The starting design is a 90-residue minibinder that rests its first and third helices against the bacterial putative RNA-binding protein YcfA, of the HicA-like mRNA interferase family.

Target sequence: MSNISVLKPQEVVRILENLGFVEVRQKGSHKQFRHQDGRGTTVPFHKSRDISPRLLRQIANDIGLSVEEMLESQ

Starting design: SAFEIAKAEFIALRRIMASKDYTTLKQTRRLLRKAKKLQRKLKKLRKTGKHPVIVRVNLRTVKQTIRQLRRDIRLVKRNGGKPLAILRQQ

Folding the sequences together gives this model.
């Protein structure tokens, strides 16, 4: 039985940092992240809103990992 | 823990590399020493089998970081010790 994964923006940012991404710009509530190898993604950072499962999947795709691998990187 | 310390060191190193907050030969050599030390810590952590995704990705990234710092050192030396901040503007 699999569960739908829901993470807070702070948790997604921490995962990205653990994986070598660095925030390079913030435009409004959106934090842009880049890795030395050229990968990048954007995280909407609203304290009261979780990252939707669809957005988490998009972020995982952007960084070349599965959602499961992201969850293992907390 | 050793993992949490290495993780904090990795994140700090990544921030310095991304912001290019190093310019002199001395600063660059110091970063290279830190990166090599971190690589050794991550290799020890790899042997434990714990946190395999983070450790694998971080080792790959640290290897890339070491290569970049070696290139930066060569660039500074080739240009008579000019600061990287100046050389990067070209």
């Amino acid at each position: 039985m699999s569960n739908i994964s829901v993470l807070k923006p702070q948790e997604v940012v921490r995962i990205l940092e653990n994986l070598g991404f660095v925030e390079v710009r913030q435009k409004g509530s959106h934090k842009q992240f880049r890795h030395q190898d050229g990968r990048g993604t954007t995280v909407p950072f609203h304290k009261s809103r979780d990252i939707s499962p669809r957005l988490l999947r998009q972020i995982a795709n952007d960084i070349g990992l599965s959602v499961e691998e992201m969850l293992e990187s907390q | 823990s050793a993992f949490e310390i290495a993780k904090a060191e990795f994140i700090a190193l990544r921030r310095i590399m991304a912001s290019k907050d190093y310019t002199t030969l001395k600063q660059t050599r110091r970063l290279l020493r830190k990166a090599k030390k971190l690589q050794r810590k991550l290799k020890k952590l790899r042997k434990t089998g714990k946190h395999p995704v983070i450790v694998r990705v971080n080792l790959r990234t640290v290897k890339q970081t070491i290569r970049q710092l070696r290139r930066d050192i060569r660039l500074v030396k080739r240009n008579g010790g000019k600061p990287l901040a100046i050389l990067r503007q070209q």

Helix 1 lies along target residues E17 to G20 and reaches V22 and Q36. Helix 3 meets target N18, L19, H35, Q36, E69, E72 and S73. All structures here, and every gain, loss or lack of change, are computed estimates rather than measurements.

Each candidate mutates the reference, meaning the best design so far, and is compared with it. Residues belong to the binder unless marked as the target's.

## Candidate 1: R14K/Q64A

R14 touches target G20 and hydrogen-bonds to target Q36, which Q64's backbone also engages. What does R14K/Q64A do?

Result: Predicted affinity falls sharply. No reliable binding arrangement emerges, so contacts cannot explain the loss, and neither mutation can be blamed alone.

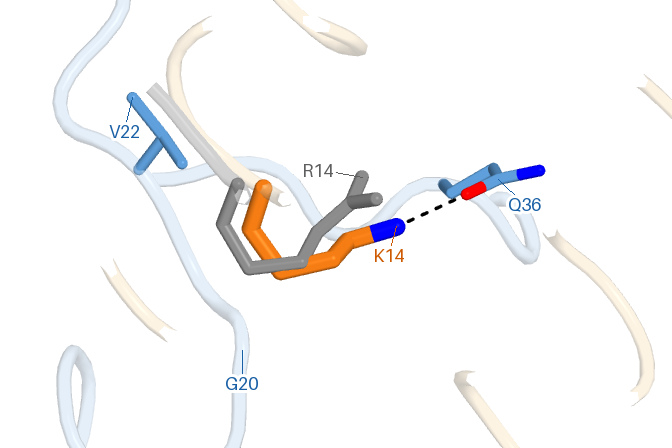
R14K near target G20, V22 and Q36, with the old side chain gray, the new one orange and target residues blue. Only one of the repeated predictions is pictured each time, with dashes for its possible hydrogen bonds; a bond that most other predictions lack is treated as absent in the text.

## Candidate 2: D21A

D21 sits in a loop without lasting target contact. Does removing its charge with D21A matter?

Result: Predicted affinity holds level, and the reference stays. A21 also makes no steady contact, which probably explains the indifference. Elsewhere, R60 approaches the similarly charged target R39.

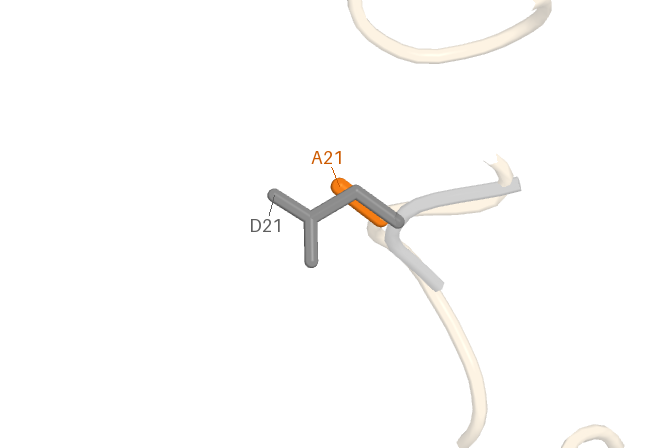
D21A, with no target residue close enough to draw.

## Candidate 3: A18L/T61M

A18 rests against target V22, while T61 touches and hydrogen-bonds to target H35. How do the larger side chains of A18L/T61M fare?

Result: There is a large fall in predicted affinity, and the binder's placement becomes uncertain. Losing threonine's hydroxyl may contribute, but the pair does not isolate it.

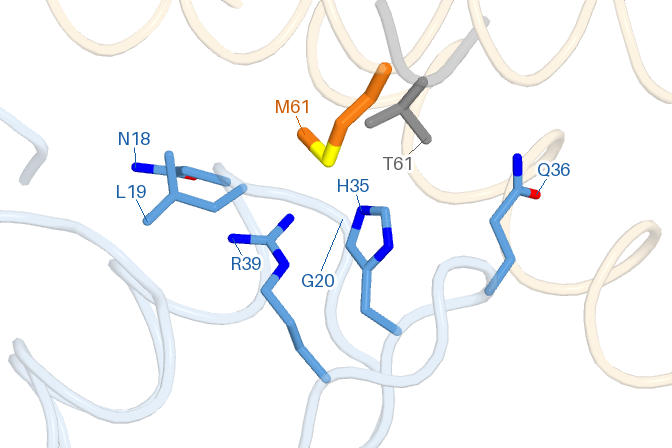
T61M among target L19, H35, Q36 and R39.

## Candidate 4: V53Y

V53, on helix 3, lies against target E69 and E72. What happens when V53Y puts a ring there?

Result: Predicted affinity falls steeply, with no dependable model of the complex. A space that suits valine may be too tight for tyrosine.

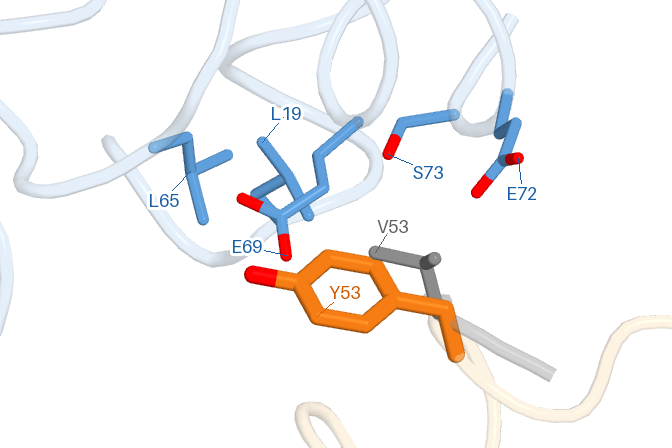
V53Y near target L65, E69, E72 and S73.

## Candidate 5: K7Y

K7, on helix 1, touches target N18 and sits near another positive charge, target R14. What follows from the uncharged replacement K7Y?

Result: Predicted affinity falls far below the reference, and no convincing docking remains. Any relief from repulsion is perhaps outweighed by a poorly fitting ring.

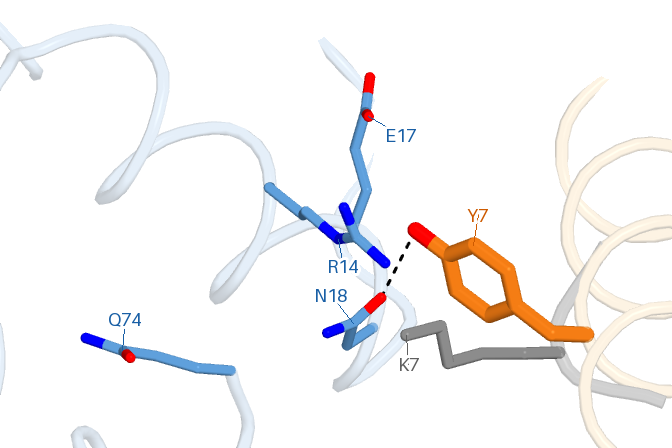
K7Y beside target R14, E17 and N18.

## Candidate 6: K7R/P83T

K7 contacts target N18, whereas the loop residue P83 has no steady partner on the target. How does K7R/P83T compare?

Result: Predicted affinity rises sharply, and this becomes the reference. R7 hydrogen-bonds to target N18 and lies against target R14 despite their like charges. I54 gains contact with target N18, while N58 loses its bond to that residue's backbone and binder R14 packs less against target Q36. The new hydrogen bond plausibly helps, though P83T's share is unknown.

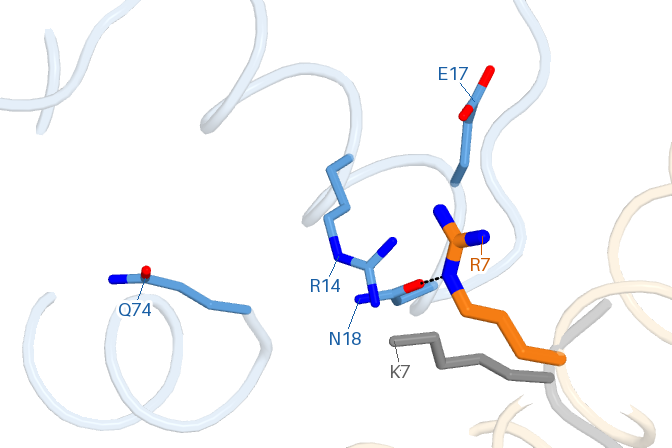
K7R beside target R14, E17 and N18.

## Candidate 7: I54Q/Q68R

On helix 3, I54 sits against target N18 and S73, and Q68 has no lasting contact. What does I54Q/Q68R bring?

Result: Predicted affinity falls. Q54 keeps target N18 but loses target S73, and R68 only grazes target Q36. N58 regains its hydrogen bond, which apparently does not offset the poorer packing.

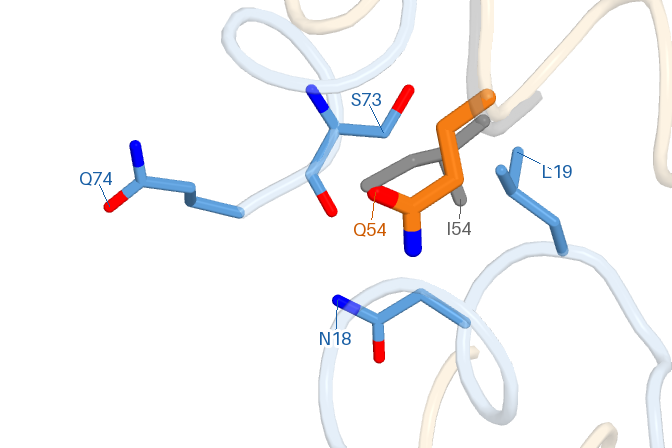
I54Q near target N18, L19 and S73.

## Candidate 8: R7W

R7 leans on target R14 and hydrogen-bonds to target N18. What is the effect of a broad aromatic group, R7W?

Result: The fall in predicted affinity is large, and the binder has no well-defined placement. As with tyrosine, a rigid ring seems a poor substitute for a flexible polar chain.

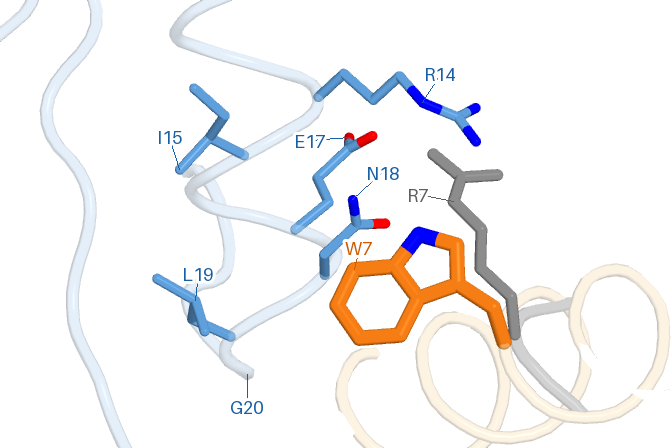
R7W laid onto the earlier design's pose, near target R14, E17 and N18.

## Candidate 9: I54Q

I54 still contacts target N18 and S73. What does I54Q do by itself?

Result: Predicted affinity again falls, so this mutation suffices for a loss. Contact with target S73 disappears, and target R14 loses both its packing with R7 and a salt bridge with E4. Hydrogen bonds gained by N58 and Q64 do not compensate. A branched hydrophobic side chain probably fits better here.

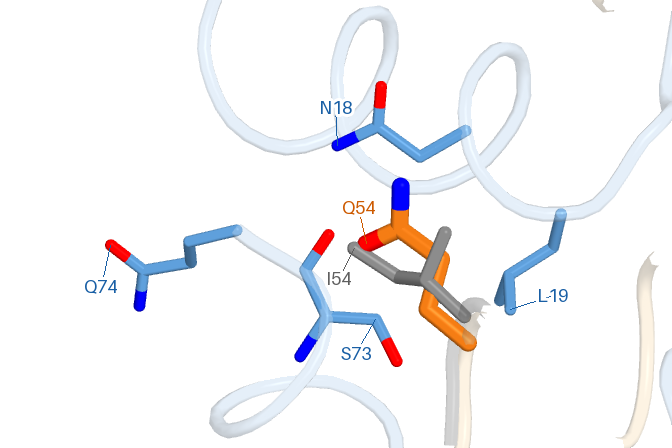
I54Q with target N18, L19, S73 and Q74.

## Candidate 10: R14M

Binder R14 touches target G20 and hydrogen-bonds to target Q36. How does the nonpolar replacement R14M fare?

Result: Predicted affinity rises strongly, and R14M joins K7R/P83T in the reference. M14 keeps the contact with target G20 but gives up the hydrogen bond, while N58 bonds to the backbone of target N18 again. Glycine leaves the target's backbone accessible, and methionine may cover it without the cost of stripping water from a charge.

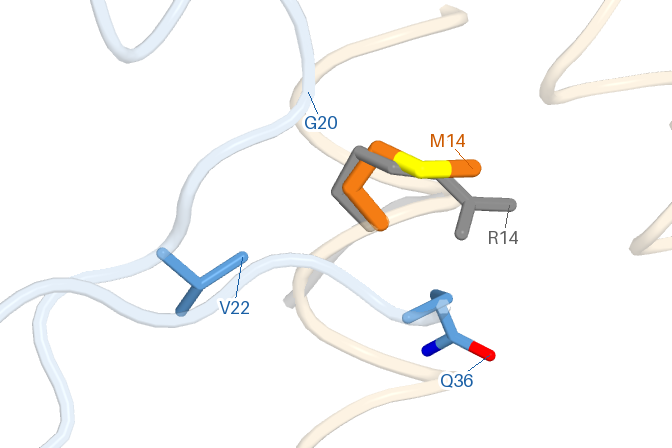
R14M near target G20, V22 and Q36.

## Candidate 11: V57R

V57, on helix 3, makes hydrophobic contact with target L19. What comes of adding length and charge with V57R?

Result: Predicted affinity is essentially unchanged, so V57 stays. On the target, R57 touches L19 and L65, hydrogen-bonds to the G64 backbone and forms a salt bridge with E69. Repulsion from nearby target R39 may cancel these gains.

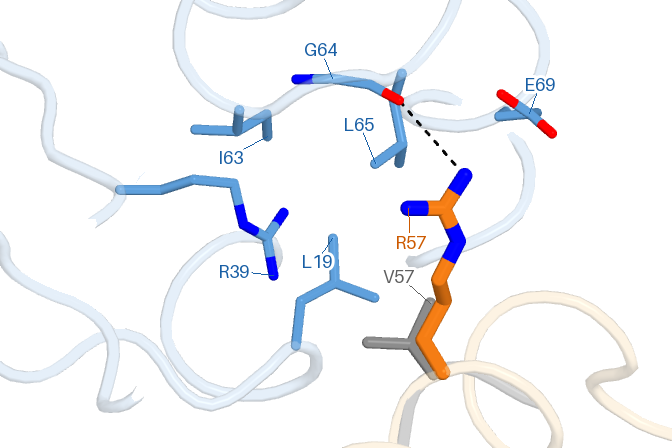
V57R among target L19, R39, G64, L65 and E69.

## Candidate 12: R56M/N58Y

R56 forms a salt bridge with target E69, and N58 hydrogen-bonds to the backbone of target N18. Where does R56M/N58Y lead?

Result: Predicted affinity falls heavily, leaving no trustworthy bound structure. Methionine cannot form the salt bridge and tyrosine may crowd the target's backbone, so either could be responsible.

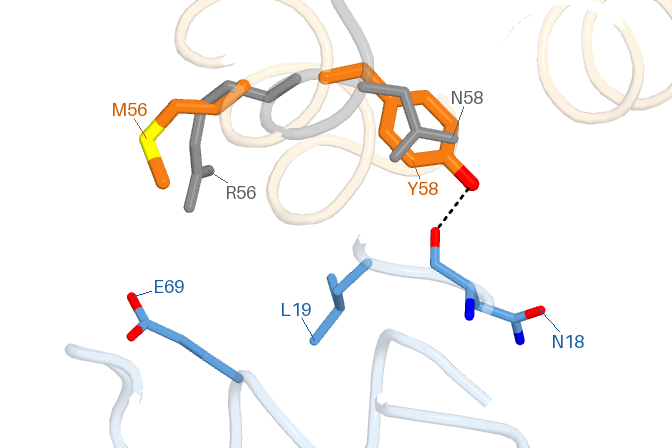
R56M/N58Y near target N18, L19 and E69.

## Candidate 13: R7Y

R7 retains its contacts with target R14 and N18. With M14 now present, what does R7Y do?

Result: A steep fall in predicted affinity follows. Y7 merely brushes target N18, and the hydrogen bond is gone. This strengthens the inference that aromatic rings fit this position poorly.

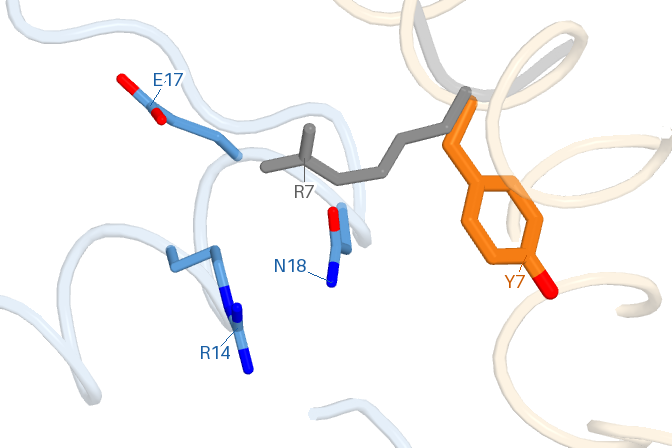
R7Y beside target R14, E17 and N18.

## Candidate 14: F10H/I54V

F10, on helix 1, covers target L19 and G20, while I54 meets target N18 and S73. How does F10H/I54V compare?

Result: Predicted affinity falls. V54 keeps both partners, but H10 only skims target E17 to G20. Weaker packing by the more polar ring is the likelier cause, although neither mutation is tested alone.

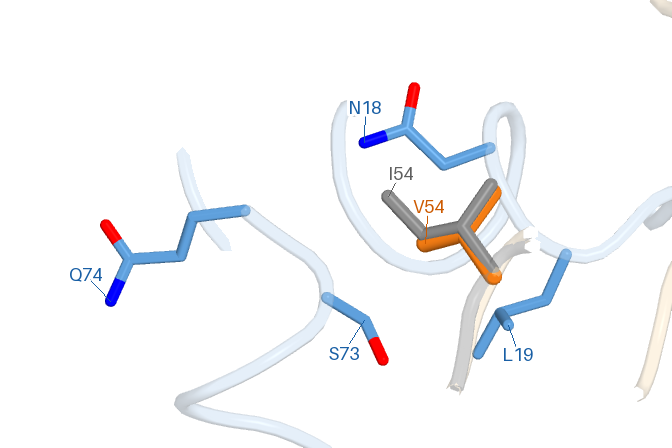
I54V near target N18, L19 and S73.

## Candidate 15: R7Q

R7 hydrogen-bonds to target N18 and holds its charge against target R14. What happens with the neutral amide of R7Q?

Result: Predicted affinity stays about the same, and R7 is kept. Q7 hydrogen-bonds to the backbone of target N18, while I54 loses contact with that residue. Hydrogen bonding from a flexible side chain appears to matter more here than positive charge.

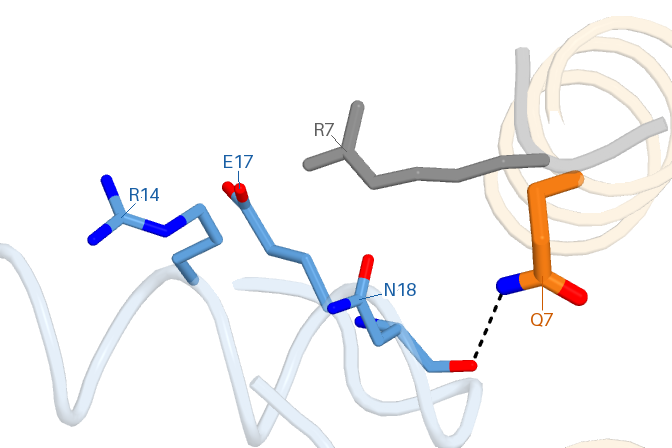
R7Q beside target R14, E17 and N18.

## Candidate 16: M14H/V57Y

M14 rests on target G20, and V57 on target L19. What do the two rings of M14H/V57Y change?

Result: Predicted affinity hardly moves, and the reference stands. H14 makes only glancing contact with target G20 and V22. Y57 touches target L19, F21 and L65 and hydrogen-bonds to target R39 and the backbone of target I63. A gain at one position may mask a loss at the other.

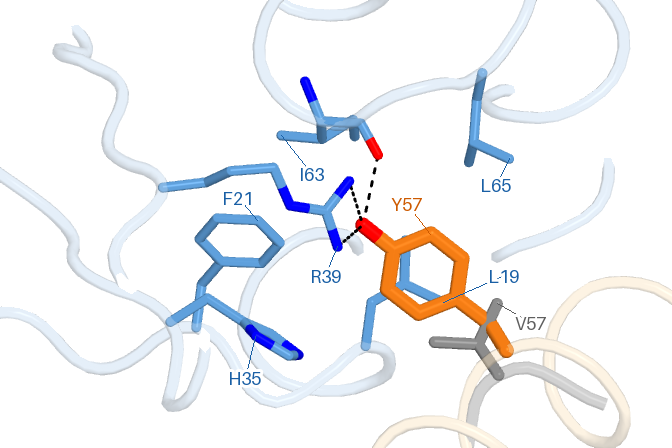
V57Y among target L19, F21, R39, I63 and L65.

## Candidate 17: A18I

A18, on helix 1, touches target V22. What does the added bulk of A18I do?

Result: There is no clear change in predicted affinity, so A18 remains. I18 reaches target V22, H35 and Q36, and R7 gains a salt bridge with target E17. Isoleucine seems to fit, but the contacts do not explain why it brings no benefit.

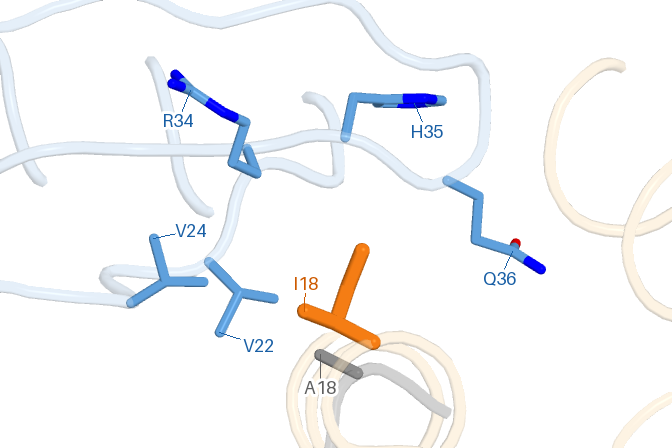
A18I near target V22, H35 and Q36.

## Candidate 18: A18F/R56H

A18 contacts target V22, and R56 pairs with target E69. How does A18F/R56H fare?

Result: Predicted affinity falls. F18 lies against target V24, R34 and H35, while H56 has no steady contact. R7 gains a salt bridge with target E17, but T61 loses target H35 and V53 loses target E69. Helix 3 appears loosened, whether by the bulky phenylalanine, the missing R56 salt bridge or both.

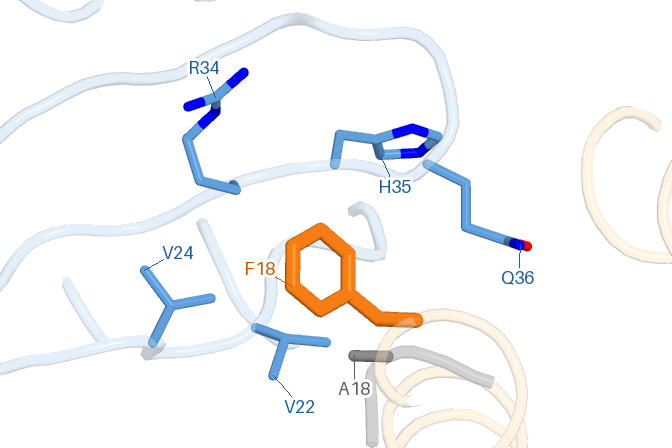
A18F near target V22, V24, R34 and H35.

## What the predictions favor

The best design is candidate 10, which carries K7R/R14M/P83T. Its predicted affinity is far above that of the start, and its interface is modelled with confidence.

Final design: SAFEIARAEFIALMRIMASKDYTTLKQTRRLLRKAKKLQRKLKKLRKTGKHPVIVRVNLRTVKQTIRQLRRDIRLVKRNGGKTLAILRQQ

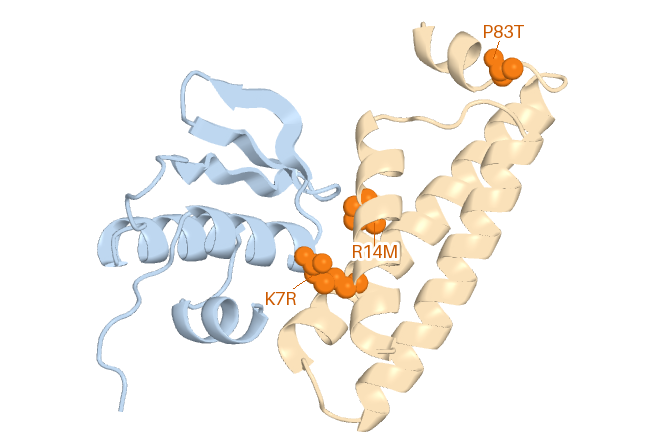
The final complex, with the target pale blue, the binder pale orange and side chains that differ from the start as orange spheres.

On helix 1, the predictions favor a flexible polar residue at position 7, arginine or glutamine, that hydrogen-bonds to target N18. They also favor nonpolar cover over target L19 and G20 from F10 and M14, with R14M the only gain traced to a single mutation. I11 and R15 engage target E17 and M17 touches target Q36, though these positions go untested.

On helix 3, the favored pattern is a compact V53 against target E69 and E72, and a branched hydrophobic I54 against target N18 and S73. The polar links from R56, N58 and T61 to target E69, N18 and H35, respectively, seem worth keeping, although the evidence comes from paired mutations. Position 57 tolerates larger side chains, as position 18 on helix 1 tolerates isoleucine, but their extra contacts bring no predicted gain.

The predictions argue against aromatic rings at position 7, tyrosine at 53 and glutamine at 54. Less certainly, they also disfavor a polar ring at 10, a positive charge at 14 and loss of the salt bridge at 56.